Biochemist: How does a small helical binder cover a greasy patch while satisfying the polar groups around its edge? That is the problem posed by this reverse transcriptase domain-containing protein from Endopterygota.

The target: MARTATAKLIKIWKDRTITRNTKLRLVNALIFPIATYAAETWTLKKIDRSKIEAFEMWVYRRILRVSWTEHRTNLSILEELHIKDRLLKKVNQAYLTYFGHIARRTGTMELLVVEGKVEGRRPRGRSPIRWVDQMKSLVGKSLHEAVHTAQDRSQWRQQTNII

The starting minibinder: DEDEDEDDEEQREKMLELIAILVDEAKEMGVPKSVVKRAAENFKDDKKIAKRAIKIVEEKYNQ

Structural biologist: Two binder helices lie against a helical surface rich in leucine and isoleucine, bordered by loops. All the structures and binding outcomes here come from computation, not measurement.

Biochemist: What does Gln11Tyr do, in the binder's first helix?

Structural biologist: The modelled interface deteriorates. Gln11 hydrogen-bonds to the target's Thr17 and Thr19 backbone and its Thr19 and Thr22 side chains. Tyrosine trades that network for packing on Thr22 and a hydrogen bond to Arg25, apparently a poor exchange in this setting.

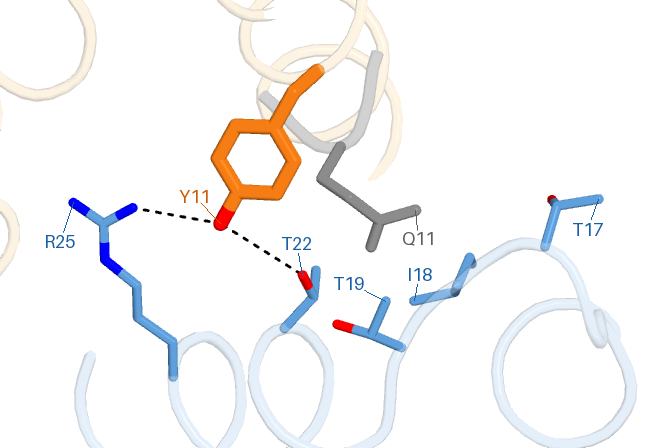
Gln11Tyr near target Thr17, Thr19, Thr22 and Arg25, with the old side chain gray, the new orange and target residues blue. The close-ups each come from a single predicted structure, whose polar contacts are dashed; the text goes by what most predictions agree on, which may be fewer bonds.

Biochemist: And Leu18His, further along that helix?

Structural biologist: It is predicted to boost binding. Leucine packs against the target's Ile12, Ile18 and Leu26. Histidine keeps Ile12 and Leu26 and hydrogen-bonds to Asp15, so its polar ring seems suited to this boundary between greasy and charged surface. This mutant becomes the baseline.

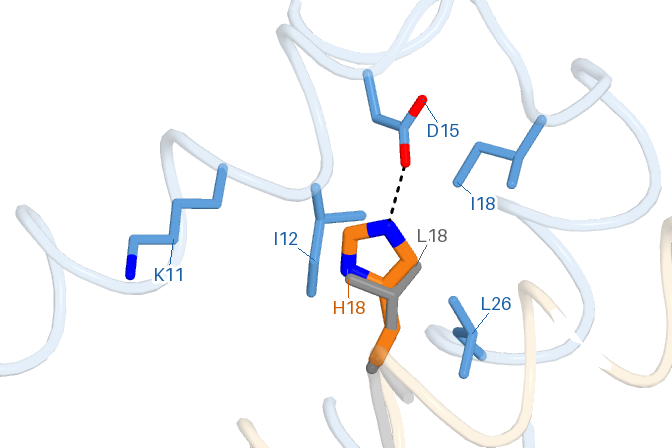
Leu18His among target Ile12, Asp15, Ile18 and Leu26.

Biochemist: What about Gln11Tyr with His18 in place?

Structural biologist: The modelled interface deteriorates again. As before, tyrosine reaches the target's Thr22 and Arg25 but gives up glutamine's hydrogen bonds to the threonines.

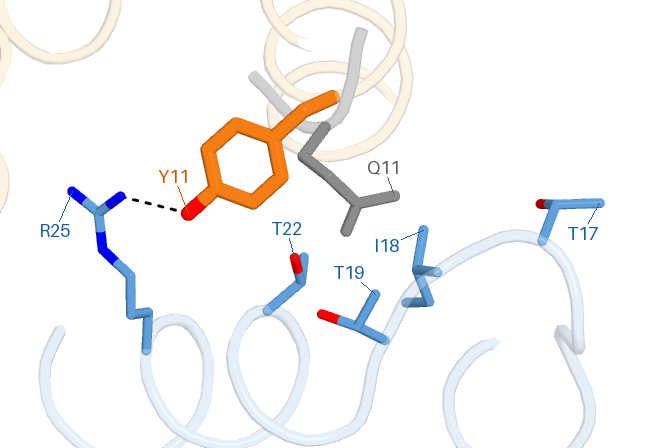
Gln11Tyr beside target Thr17, Thr19, Thr22 and Arg25.

Biochemist: Glu28Gln + Val35Thr + Asn42Ser?

Structural biologist: That mutant is predicted to diminish binding. Binder position 28 has no steady contact either way, and Thr35, in the second helix, meets the target's Tyr37 as valine does. The shorter Ser42 loses asparagine's hydrogen bond to the target's Ala29 backbone, a possible cost, though the substitutions can't be separated.

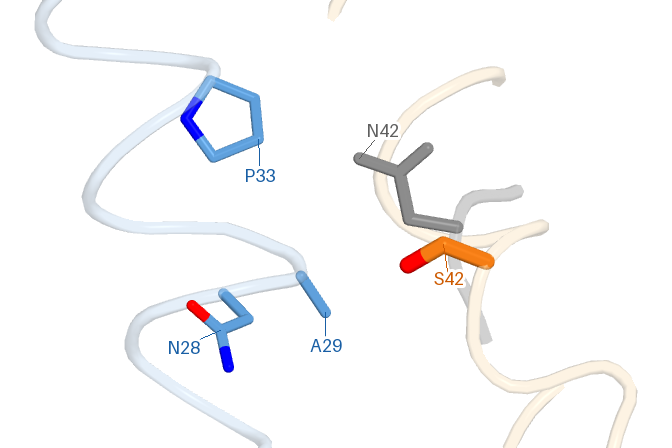
Asn42Ser next to target Asn28, Ala29 and Pro33.

Biochemist: How does Lys14His + Pro32Glu + Phe43Glu fare?

Structural biologist: The modelled interface deteriorates sharply, with no reliable placement of the binder. In the baseline, Lys14 rests on the target's Thr17 and Ile18, Pro32 in the connecting loop on Tyr37, and Phe43 on Ala29 and Leu30. Putting negative charges at two nonpolar contacts may be responsible.

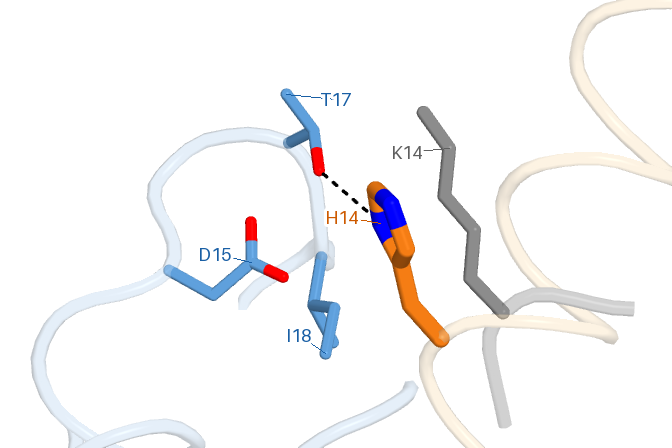
Lys14His by target Asp15, Thr17 and Ile18.

Biochemist: And Lys14Ile + Pro32Leu + Asn42Val?

Structural biologist: It is predicted to diminish binding greatly, and the docking is again uncertain. Valine cannot make Asn42's side-chain hydrogen bond to the target, and losing proline could loosen the binder's loop, but no single cause stands out.

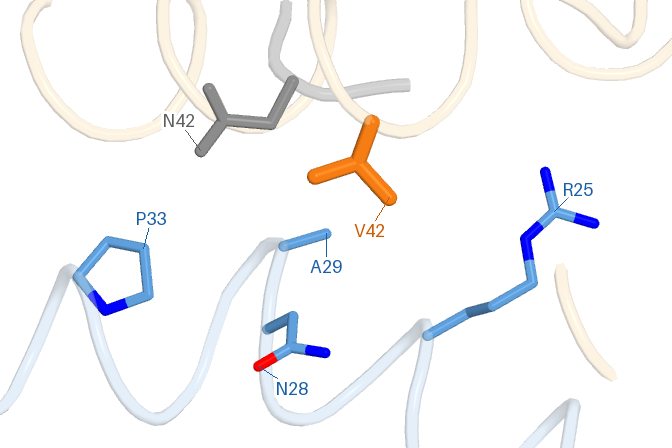
Asn42Val near target Arg25, Ala29 and Pro33.

Biochemist: What happens with Glu25Phe + Phe43Trp + Asp45Lys?

Structural biologist: The modelled interface deteriorates severely, leaving no trustworthy arrangement. The binder's Glu25 originally lies against target Leu9, and Asp45 just brushes target Arg25. Larger rings might crowd the interface, and lysine might repel that arginine.

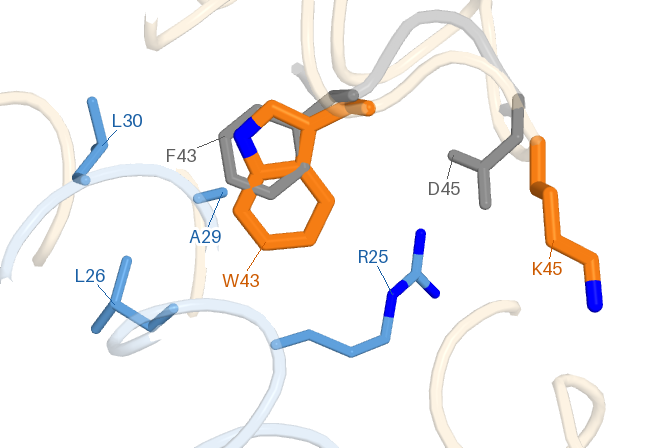
Phe43Trp + Asp45Lys beside target Arg25, Leu26, Ala29 and Leu30.

Biochemist: Glu25Tyr + Val36Met + Asp46Tyr?

Structural biologist: A steep deterioration of the modelled interface, with no dependable binding geometry. All three side chains grow, including Val36, which sits against the target's Ile34, and Asp46, which grazes its Arg25. Crowding is plausible but unproven.

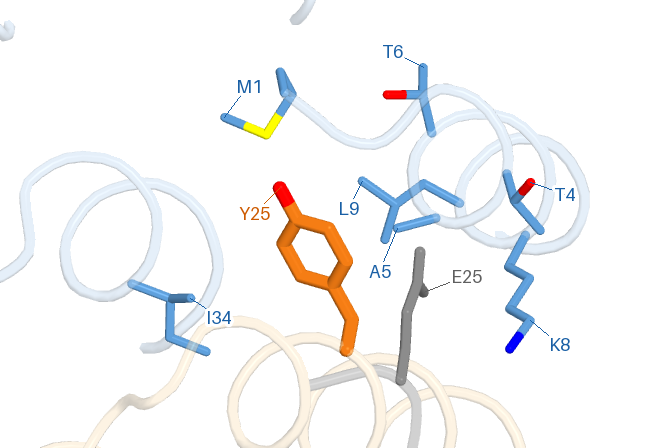
Glu25Tyr near target Ala5, Lys8 and Leu9.

Biochemist: What about Ala39Lys alone, in the second helix?

Structural biologist: It is predicted to diminish binding. Alanine's methyl group tucks against the target's Leu30, whereas lysine contacts Pro33 instead. A long, charged chain probably fits this nonpolar spot poorly.

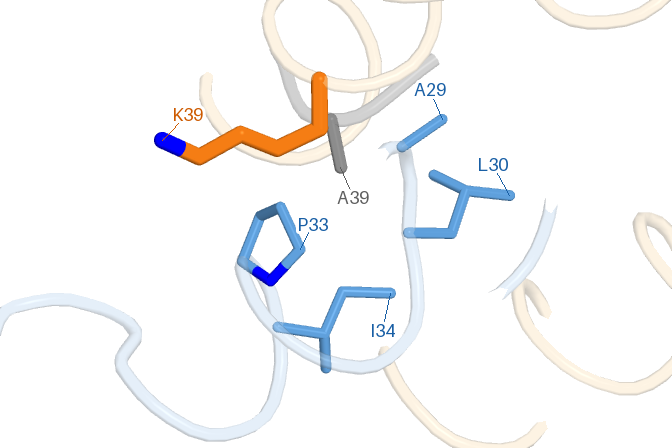
Ala39Lys with target Ala29, Leu30, Pro33 and Ile34.

Biochemist: Back in the first helix, Met15Tyr?

Structural biologist: The modelled interface deteriorates drastically, and no convincing complex forms. Methionine nestles among the target's Thr22, Arg25 and Leu26, where a rigid ring may be unable to follow its flexible chain.

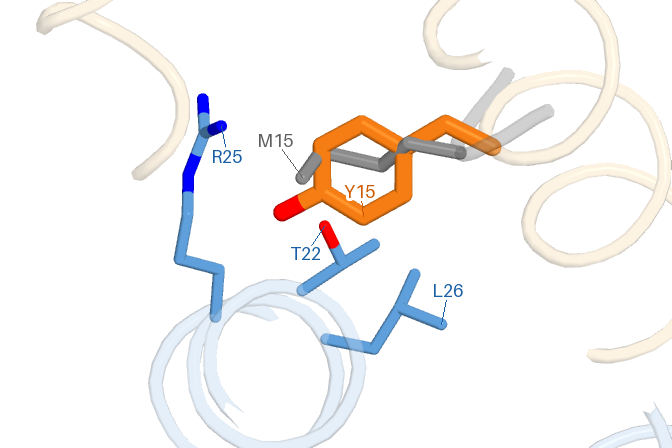
Met15Tyr facing target Thr22, Arg25 and Leu26.

Biochemist: And His18Ile + Glu25Tyr + Asn42Ser?

Structural biologist: This is predicted to diminish binding substantially. Isoleucine still touches the target's Ile12 and Leu26 but cannot hydrogen-bond to Asp15. Tyr25 shifts from target Leu9 to Ala5, and Ser42 loses the bond to Ala29. That fits a role for His18's hydrogen bond, without isolating it.

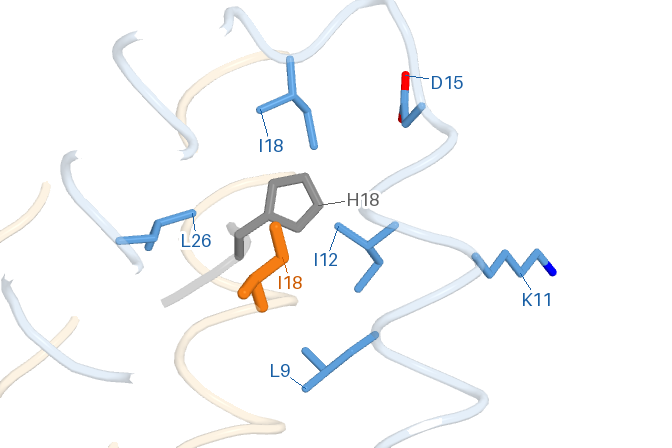
His18Ile among target Ile12, Asp15, Ile18 and Leu26.

Biochemist: What does Met15Lys do?

Structural biologist: The modelled interface deteriorates badly, with the binder's position unresolved. Lysine is flexible like methionine, but would bring positive charge beside the target's Arg25 and Leu26. Together with the tyrosine result, this suggests the site needs a chain both pliable and nonpolar.

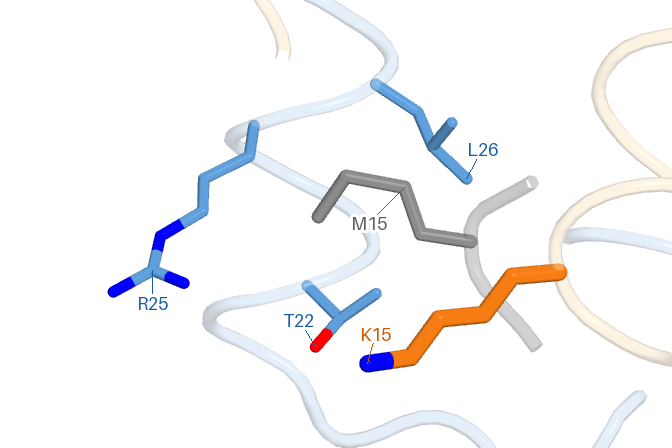
Met15Lys facing target Thr22, Arg25 and Leu26.

Biochemist: Ile21Asp + Glu25Lys + Ala39Gly?

Structural biologist: The modelled interface improves. Ile21 has no steady contact, while aspartate skims the target's Lys11. Lys25 packs on target Ile10 in place of Leu9, and Gly39 only grazes Ala29 and Leu30. The binder's Met29 and Phe43 gain contacts with target Arg3 and Arg25, respectively, although Asn42 loses its hydrogen bond. Perhaps the helices settle differently, but credit can't be divided. All three carry into the new baseline.

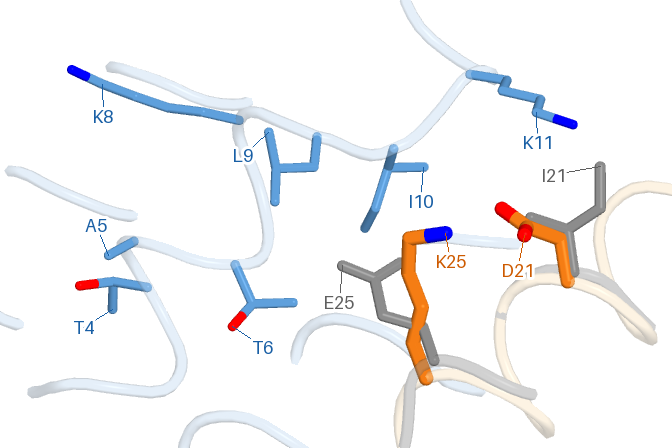
Glu25Lys + Ile21Asp near target Leu9, Ile10 and Lys11.

Biochemist: How does Gln11Tyr fare on this baseline?

Structural biologist: The modelled interface holds about level. Tyrosine now packs on the target's Ile18, Thr19 and Thr22 and hydrogen-bonds to both threonines, replacing much of glutamine's network. Meanwhile the binder's Lys14 loses its hydrogen bond to target Thr17, which may offset any gain. The baseline keeps glutamine.

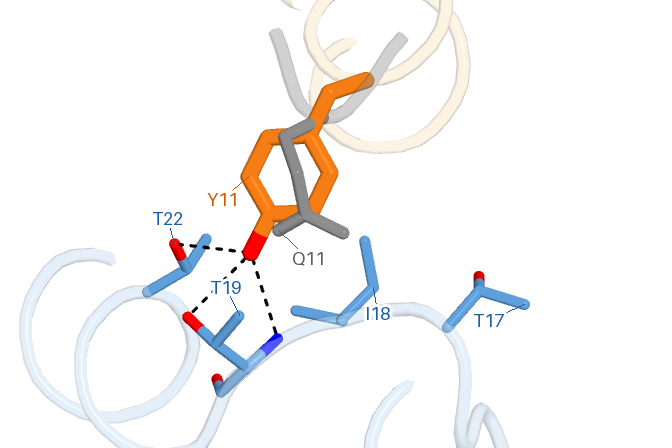
Gln11Tyr with target Thr17, Ile18, Thr19 and Thr22.

Biochemist: And Gln11Tyr + Ala26Gly + Phe43Leu?

Structural biologist: Together they are predicted to boost binding. Tyr11 makes the same contacts as in the previous mutant. Gly26 largely gives up alanine's contact with target Ile34, which the binder's Val36 now touches. Leu43 retains target Leu26 and Ala29 but releases Arg25. Since tyrosine alone is neutral, the gain appears to need one or both smaller residues, perhaps for a closer fit. This becomes the baseline.

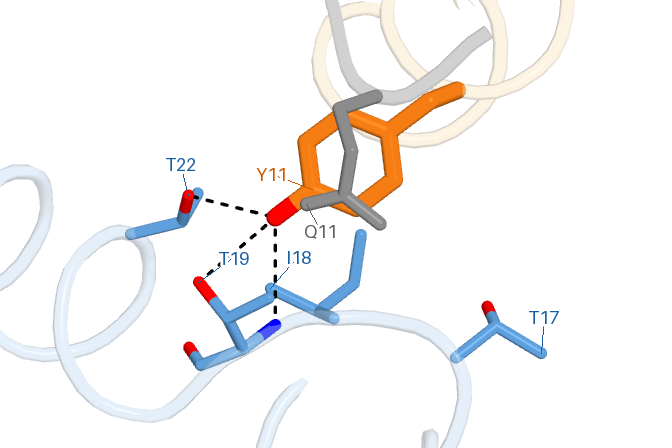
Gln11Tyr against target Thr17, Ile18, Thr19 and Thr22.

Biochemist: What about Val31Trp, in the connecting loop?

Structural biologist: The modelled interface deteriorates markedly. Valine packs on the target's Tyr37, while tryptophan lies against Arg3, Thr6 and Ile34 instead. The binder's Met29 and Val36 lose their contacts with Arg3 and Ile34, so the big ring seems to displace its neighbors.

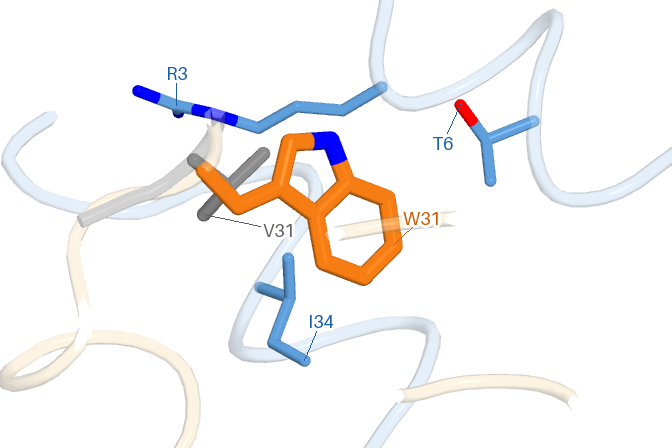
Val31Trp near target Arg3, Thr6 and Ile34, with the old binder laid onto the new pose.

Biochemist: Which design comes out best?

Structural biologist: The one carrying Gln11Tyr + Leu18His + Ile21Asp + Glu25Lys + Ala26Gly + Ala39Gly + Phe43Leu. Its interface is confidently modelled, and its predicted binding far exceeds that of the starting design.

Its sequence: DEDEDEDDEEYREKMLEHIADLVDKGKEMGVPKSVVKRGAENLKDDKKIAKRAIKIVEEKYNQ

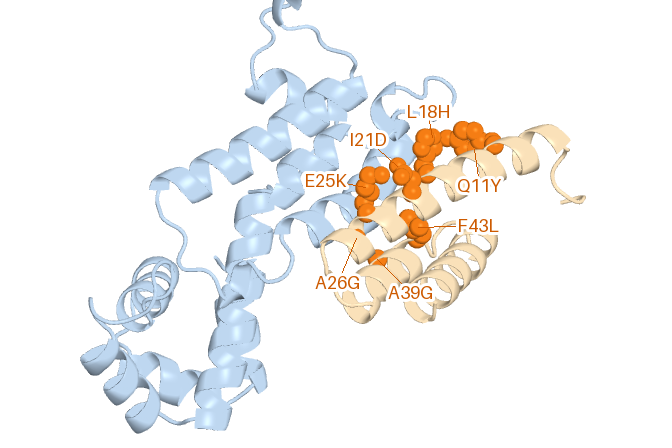
The whole final complex, target pale blue and binder pale orange, with side chains that differ from the start as orange spheres.

Biochemist: So what does this target want from a binder?

Structural biologist: The predictions favor a nonpolar center with well-matched polar edges. The binder's Met15, Ile19, Leu22 and Leu43 cover the target's Leu26, Ala29, Leu30 and Ile31, while compact Val31, Pro32 and Val35 meet its Tyr37. At the rim, His18 hydrogen-bonds to target Asp15, and Lys14 and Asp45 form salt bridges with target Asp15 and Arg25, respectively. Binder position 11 needs hydrogen bonds to the target's threonines, from glutamine or, in the right background, tyrosine. Small residues suit binder positions 26 and 39, though both glycines arrive alongside other substitutions. The predictions argue against a ring or positive charge at binder position 15, a long charged chain at 39, and a bulky aromatic at 31.